Mutational analysis of a nanobody designed against a MaoC-like domain-containing protein

The target is a MaoC-like domain-containing protein from Pseudomonadota: MSYAAGEALPPFVIESVSPDAMKQWAVFLADPNPIHLNVEVVKAKGLGDRVINQGPINVAYMMNMLMAAFPDGRIERMESRFLDNVYGGEKAVVSGTVTAVDGDRIDCAVQLDVDGRGTVNSATATIELTR

The starting nanobody is: EVQLQASGGGFVQPGGSLRLSCAASGATNGVALMGWFRQAPGKEREFVSAIFWNGVNFHYYADSVKGRFTISRDNSKNTVYLQMNSLRAEDTATYYCAWGDISPFRITFDYWGQGTQVTVSS

Modelled complex:
Amino acid sequence: MSYAAGEALPPFVIESVSPDAMKQWAVFLADPNPIHLNVEVVKAKGLGDRVINQGPINVAYMMNMLMAAFPDGRIERMESRFLDNVYGGEKAVVSGTVTAVDGDRIDCAVQLDVDGRGTVNSATATIELTR
Amino acid sequence: EVQLQASGGGFVQPGGSLRLSCAASGATNGVALMGWFRQAPGKEREFVSAIFWNGVNFHYYADSVKGRFTISRDNSKNTVYLQMNSLRAEDTATYYCAWGDISPFRITFDYWGQGTQVTVSS
């Protein structure tokens, strides 16, 4: 697929953020932080009434959108910024725009939006095409 | 398909430093995490640190190593490093690197390197 500067990338939709996926990630990261696993702890900390996605899962959503858009590319660089929590059961959408094209180098702006709450993560990325 | 080669272990005195390397070959363009794990004799393997392979500014550390260990990546060499400072006897273990493929919603660890021994003793 070929994109021009200013062009929107195909979005990547998470129909419902999965608490089961959070359990798998907690095992890998050896991260016992209960805000990802136990609603009662989230409530006790004043953070809401649903479990909270691990930050790396939010990043992985954005990376998977980029790899779907550029299957013959590699993410050379990506820098992300966490703006708000992502909760289990929410619908989220990754969207992006090509901001520059220089031969095989593609620069993108990417954001993760939660339905009804706006942008919760943003990122910039450089893709190197492997032509 | 991914092959991982860990190296850089050795013997060091308490308070000393070592840098471990994990070179990857056969890596795909998919989304992945590279992680360091360690296992001391008679103990279960434990997580140490992880970094996204694809140049993301995310680094994660077990509480026991925060502030002493730094994970980094050199994409030109397909290599991840673990800089270990202020080493303690408790850090003595075989250190393993692992490659975790990420599907959109799940992570799967199917690729592990051979270990490299770190021994901290006076």

The site is largely hydrophobic. Nanobody CDR1 and CDR3 cover the target's helical Trp25 and Phe28, while CDR2 meets target Pro56, Val59 and Met63 on another helix and Ile75 and Met78 in a strand region. Numbering is sequential along each chain and follows no antibody scheme. All structures and effects on binding are computed estimates, presumably reasonable but never measured.

The first mutant, carrying nanobody mutations p.Leu33Asn, p.Asn57Thr, p.Ile102Leu and p.Phe109Leu, comes out far behind the starting design in the prediction. No reliable complex emerges. Leu33 lies against target Trp25 and Phe28, where a polar amide may fit poorly. The starting design remains the parent, meaning the best so far, on which each mutant is built.

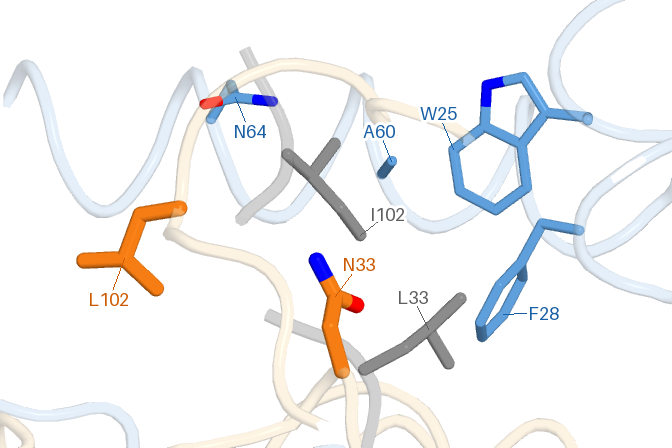
Mutations p.Ile102Leu and p.Leu33Asn are laid onto the parent's pose, with old side chains gray, new ones orange and target Trp25, Phe28, Ala60 and Asn64 blue. These views use one predicted model apiece and draw its polar contacts as dashes; the text counts only contacts that most of the models share.

Combining p.Asn29His, p.Ala50Pro, p.Ile107His and p.Phe109Met is predicted to be strongly deleterious. The nanobody's placement becomes uncertain. Histidine may be too polar to replace Ile107 against target Trp25 and Phe28, and proline could distort the base of CDR2.

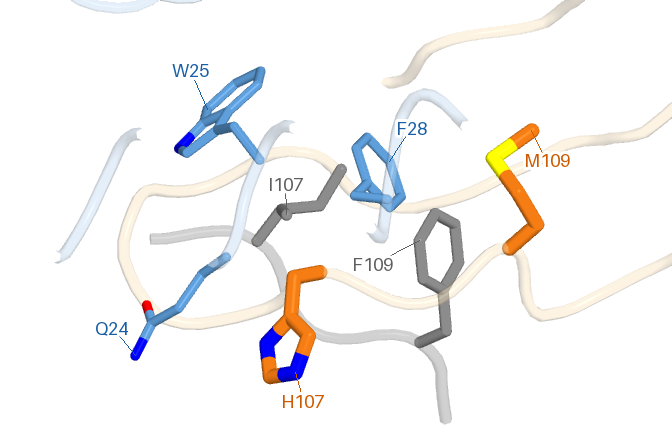
Mutations p.Ile107His and p.Phe109Met are shown with target Gln24, Trp25 and Phe28.

With p.Leu33Met, p.Asn54Met, p.Ile102Val and p.Phe109Leu, the mutant comes out far ahead in the prediction. Nanobody positions 33, 102 and 109 stay hydrophobic and keep their aromatic partners. Asn54 touches target Met63 and Ile75, whereas Met54 reaches target Met67, Arg74 and Ile75. Nearby, nanobody Gly55 gains a backbone hydrogen bond to target Ile75, and Val56 also meets that residue. A longer nonpolar side chain may seat CDR2 better, although no mutation is isolated. All four are carried forward.

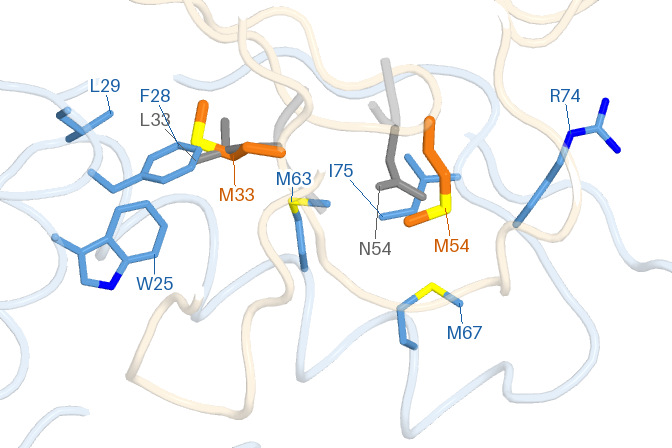
Mutations p.Asn54Met and p.Leu33Met are shown with target Trp25, Phe28, Met67, Arg74 and Ile75.

The set p.Asn29Lys, p.Phe52Trp, p.Gly55Ser and p.Phe105Asp falls far behind this new parent in the prediction. Ser55 lacks glycine's backbone hydrogen bonds to target Ile75 and Met78, and nanobody Met54 leaves target Met67 and Arg74, suggesting that CDR2 lifts from the strand. Trp52 keeps most of phenylalanine's contacts, but Asp105 gives up target Phe12, Ile14 and Tyr61.

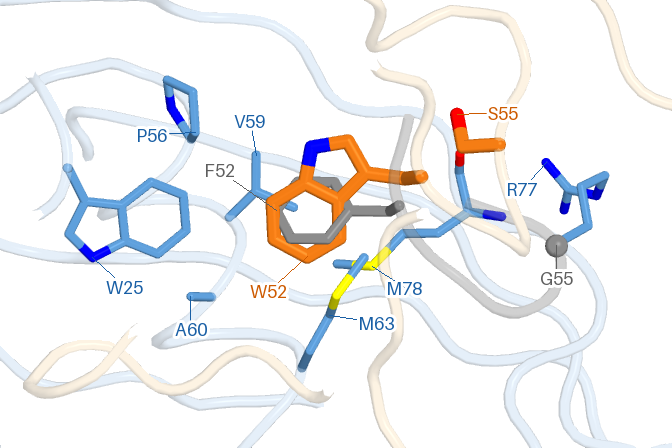
Mutations p.Phe52Trp and p.Gly55Ser are shown with target Trp25, Pro56, Met63 and Met78.

Together, p.Trp53Tyr, p.Gly55Trp, p.Asn57Tyr and p.Ile107Leu are predicted to be severely deleterious. There is no dependable pose to inspect. In the parent, Gly55 and Asn57 both bond to the backbone of target Met78, a pairing that bulky rings might disrupt.

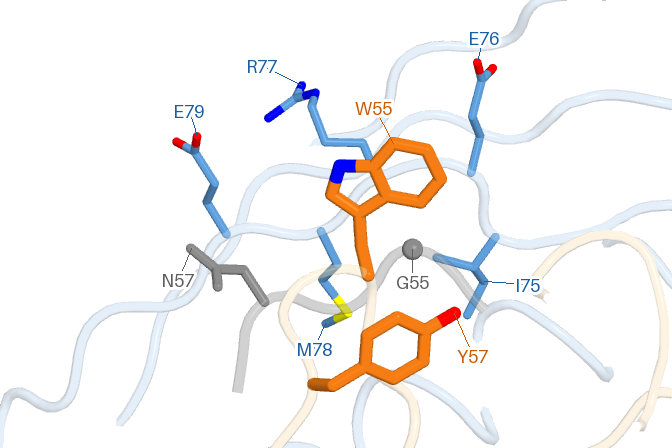
Mutations p.Gly55Trp and p.Asn57Tyr are shown with target Ile75 through Glu79.

The pair p.Gly55Pro and p.Asp101Glu comes out behind in the prediction. Pro55 touches target Ile75 and Glu76 and keeps the backbone bond to Met78, but loses the one to Ile75, consistent with proline having no amide hydrogen. Nanobody position 101 makes no stable contact in either form.

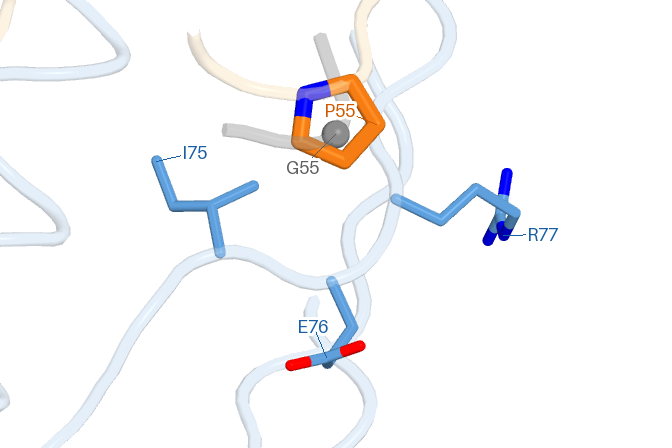
Mutation p.Gly55Pro is shown with target Ile75, Glu76 and Arg77.

A strongly deleterious effect is predicted for p.Phe52Tyr, p.Met54Ile, p.Gly100Phe and p.Arg106Tyr. Tyr52 adds a hydrogen bond to the backbone of target Pro56, and Phe100 rests on target Phe28. However, Ile54 misses target Met67 and Arg74, nanobody Gly55 loses its bond to target Ile75, and Tyr106 lacks arginine's bond to target Gln24. These losses apparently outweigh the additions.

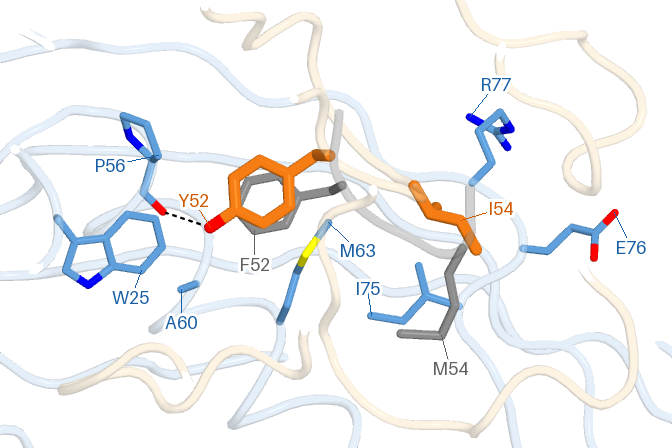
Mutations p.Phe52Tyr and p.Met54Ile are shown with target Trp25, Pro56, Met63 and Ile75.

The mutant carrying p.Val56Ala, p.Pro104Glu, p.Arg106Lys and p.Ile107Ala comes out far behind in the prediction. Ala56 no longer reaches target Ile75, Glu104 loses proline's backbone bond to target Asn64, and Lys106 only grazes target Gln24. Ala107 still touches target Trp25 and Phe28, but both alanines presumably bury less hydrophobic surface.

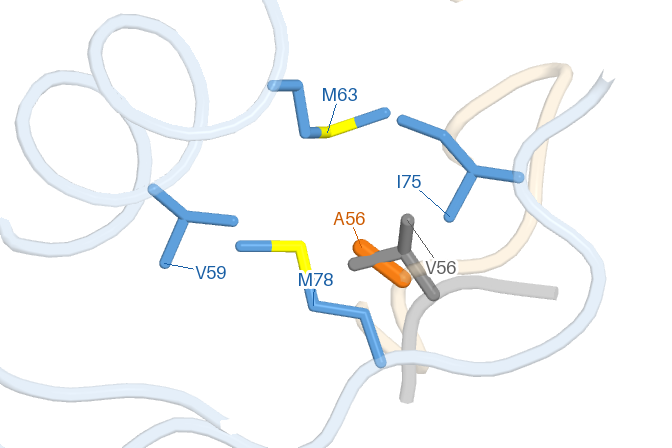
Mutation p.Val56Ala is shown with target Val59, Met63, Ile75 and Met78.

Introducing p.Phe52His, p.Asn57Asp, p.Pro104Ile and p.Leu109Tyr is predicted to be highly deleterious. The complex cannot be modelled with confidence. Histidine may poorly suit the place of Phe52 among target Trp25, Pro56, Val59, Ala60 and Met63. Asp57 could also repel target Glu79, to which the parent's asparagine hydrogen bonds.

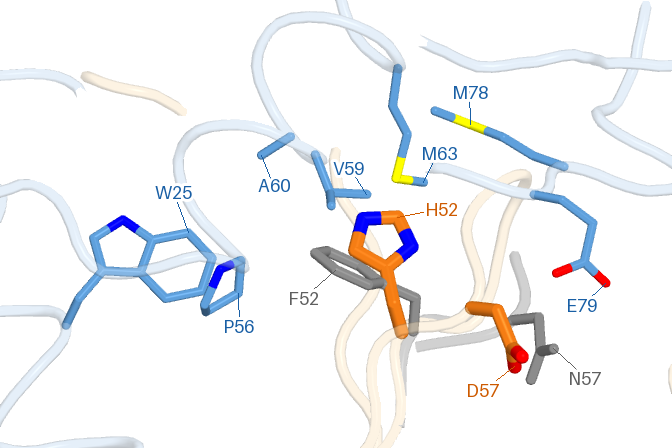
Mutations p.Phe52His and p.Asn57Asp are laid onto the parent's pose, with target Trp25, Pro56, Met63 and Glu79.

The pair p.Gly30Arg and p.Phe105Asp is predicted to be beneficial. Nanobody position 30 has no lasting contact before or after. Asp105 trades target Phe12 and Ile14 for Ala21, keeping Tyr61 and a backbone bond to Trp25. Nanobody Pro104 takes over target Phe12, perhaps compensating for the missing ring. The same aspartate appears in an earlier mutant that falls far behind, so accompanying mutations evidently matter. Both mutations join the parent.

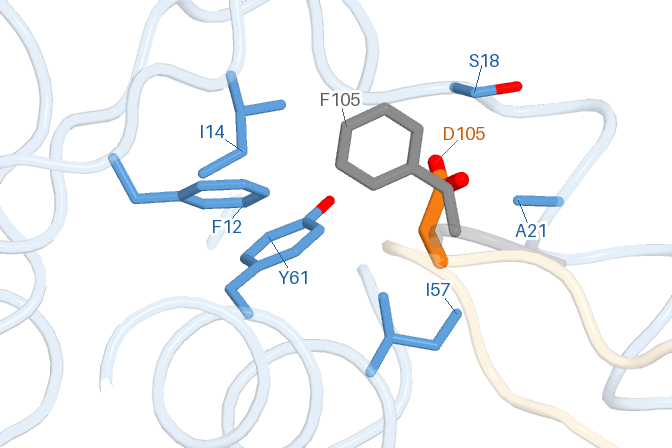
Mutation p.Phe105Asp is shown with target Phe12, Ile14, Ala21 and Tyr61.

With p.Asp105Ser and p.Leu109Asn, the prediction puts the mutant far behind the updated parent. Ser105 only brushes target Ala21, Trp25 and Tyr61, and Asn109 retains little of leucine's contact with target Phe28. Nanobody Ile107 also loses a backbone bond to target Gln24, suggesting a general loosening of CDR3.

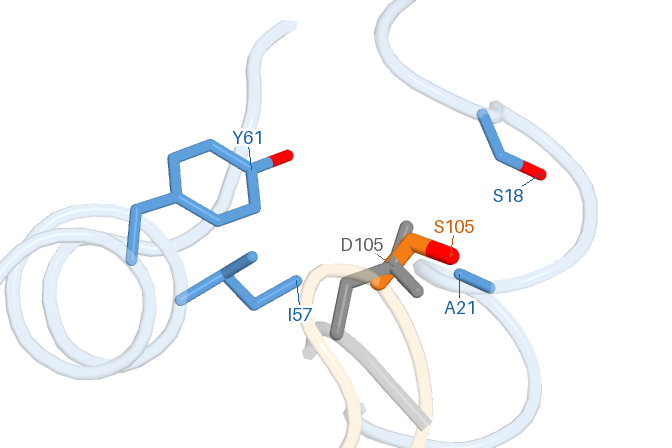
Mutation p.Asp105Ser is shown with target Ser18, Ala21, Ile57 and Tyr61.

The combination p.Asn29Ser, p.Phe52Tyr, p.Gly55Glu and p.Asp105Arg is predicted to be strongly deleterious. Without a trustworthy pose, the cause remains open. Glutamate may disturb the backbone pairing of nanobody position 55 with target Ile75, while arginine reverses the charge and adds bulk beside target Ala21 and Tyr61.

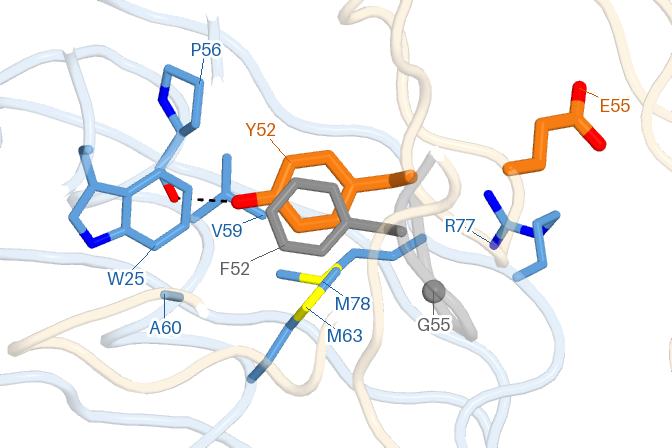
Mutations p.Phe52Tyr and p.Gly55Glu are shown with target Pro56, Met63, Arg77 and Met78.

A mutant with p.Asn29Val, p.Val31Tyr, p.Phe52Met and p.Pro104Phe trails by a wide margin in the prediction. Its binding mode is unresolved. The parent's compact Val31 sits against target Met63, Asn64 and Met67, and its Pro104 against target Phe12, so aromatic replacements may crowd both places.

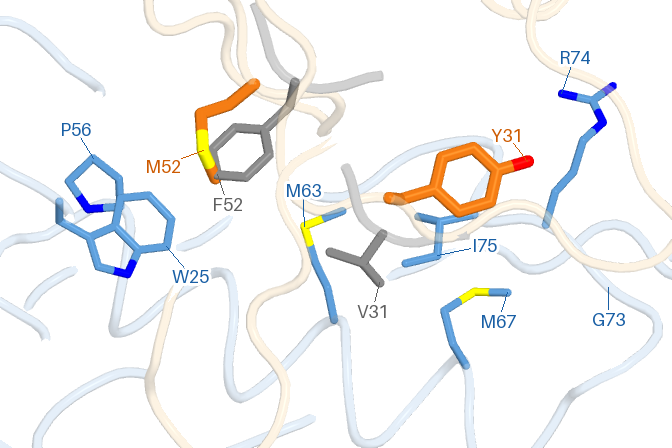
Mutations p.Val31Tyr and p.Phe52Met are shown with target Trp25, Pro56, Met63 and Met67.

For p.Asn29Lys, p.Ala50Leu, p.Phe52Tyr and p.Arg106Gln, the predicted effect is deleterious. Lys29 bonds to the target backbone at Asp72 instead of Gly73, and Leu50 keeps alanine's contact with target Phe28. Tyr52 again gains a bond to target Pro56 while losing Trp25. That exchange may be unfavorable, but the contacts do not clearly explain the result.

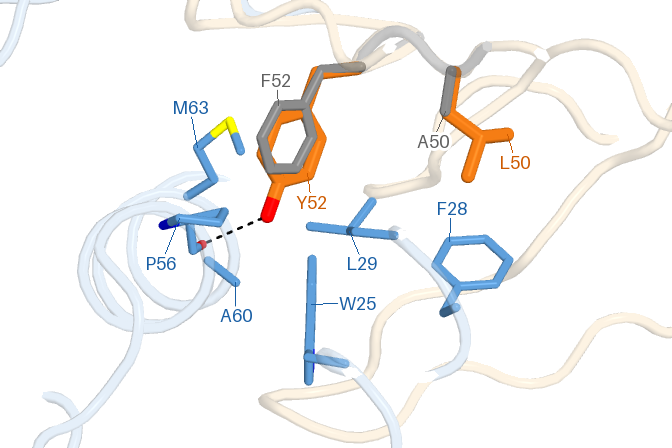
Mutations p.Phe52Tyr and p.Ala50Leu are shown with target Trp25, Phe28, Pro56 and Met63.

The double mutant p.Val31Ser and p.Trp53Glu comes out far behind in the prediction. It yields no convincing complex. Serine offers less nonpolar surface to target Met63 and Met67. Trp53 bonds to target Arg74 through its own backbone, so its ring may help shape CDR2.

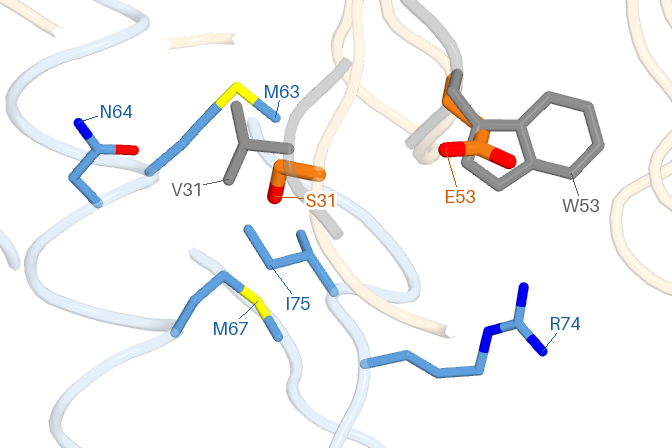
Mutations p.Val31Ser and p.Trp53Glu are shown with target Met63, Asn64, Met67 and Arg74.

Combining p.Met34Ile, p.Ser103Thr, p.Arg106Ser and p.Thr108Asp is predicted to be beneficial. Nanobody position 34 has no stable target contact, and the others at most skim target Ala21, Gln24 or Asn64, so the benefit may be indirect. Nanobody Pro104 gains target Ile14 and Tyr61 while losing its bond to Asn64, and nanobody Phe52 regains target Ala60. All four mutations are kept.

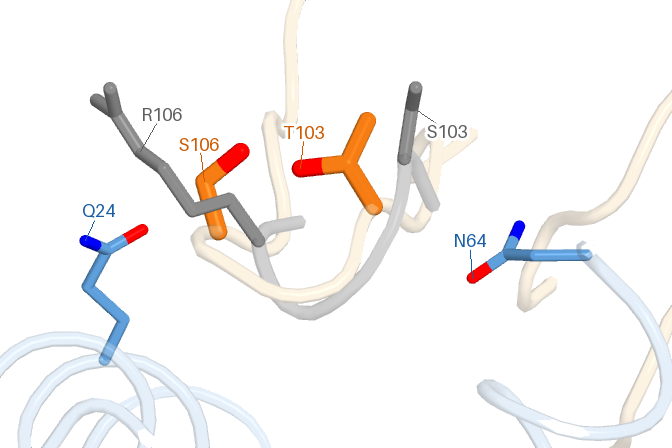
Mutations p.Arg106Ser and p.Ser103Thr are shown with target Gln24 and Asn64.

This mutant is the best overall, far ahead of the start in the prediction and with a confidently modelled interface: EVQLQASGGGFVQPGGSLRLSCAASGATNRVAMIGWFRQAPGKEREFVSAIFWMGVNFHYYADSVKGRFTISRDNSKNTVYLQMNSLRAEDTATYYCAWGDVTPDSIDLDYWGQGTQVTVSS

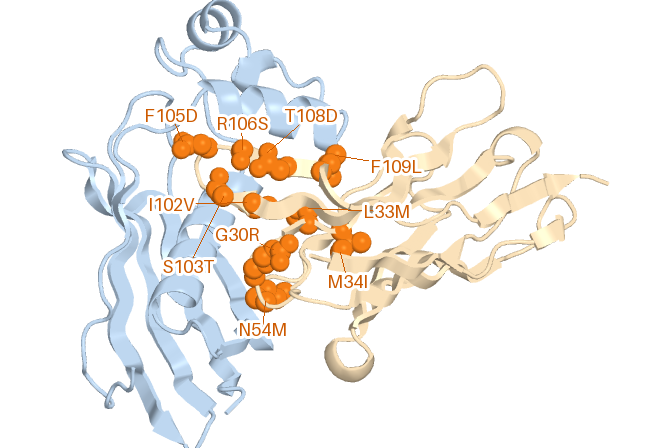
The final complex shows the target in pale blue and the nanobody in pale orange, with side chains that differ from the start as orange spheres.

The predictions favor a binder that covers this target's hydrophobic helices and pairs with its strand backbone, although grouped mutations make each positional preference an inference. Target Trp25 and Phe28 suit medium-sized nonpolar side chains, supplied by nanobody Met33, Val102, Ile107 and Leu109. In CDR2, the favored arrangement has aromatic Phe52 against target Trp25, Pro56 and Met63, flexible Met54 against target Met67 and Ile75, Gly55 bonded to the strand, and Val56 against target Val59 and Met78. Compact nanobody residues complete the interface, with Val31 on target Met63 and Met67 and Pro104 on target Phe12, Ile14 and Tyr61. The more peripheral nanobody positions 105, 106 and 108 accept aspartate, serine and aspartate, respectively.

In the nanobody, the predictions argue against replacing Phe52 or Gly55, placing polar side chains at 31, 33, 107 or 109, and trimming Val56 and Ile107 to alanine. They also give no support to trading hydrophobic contact for an extra hydrogen bond at position 52.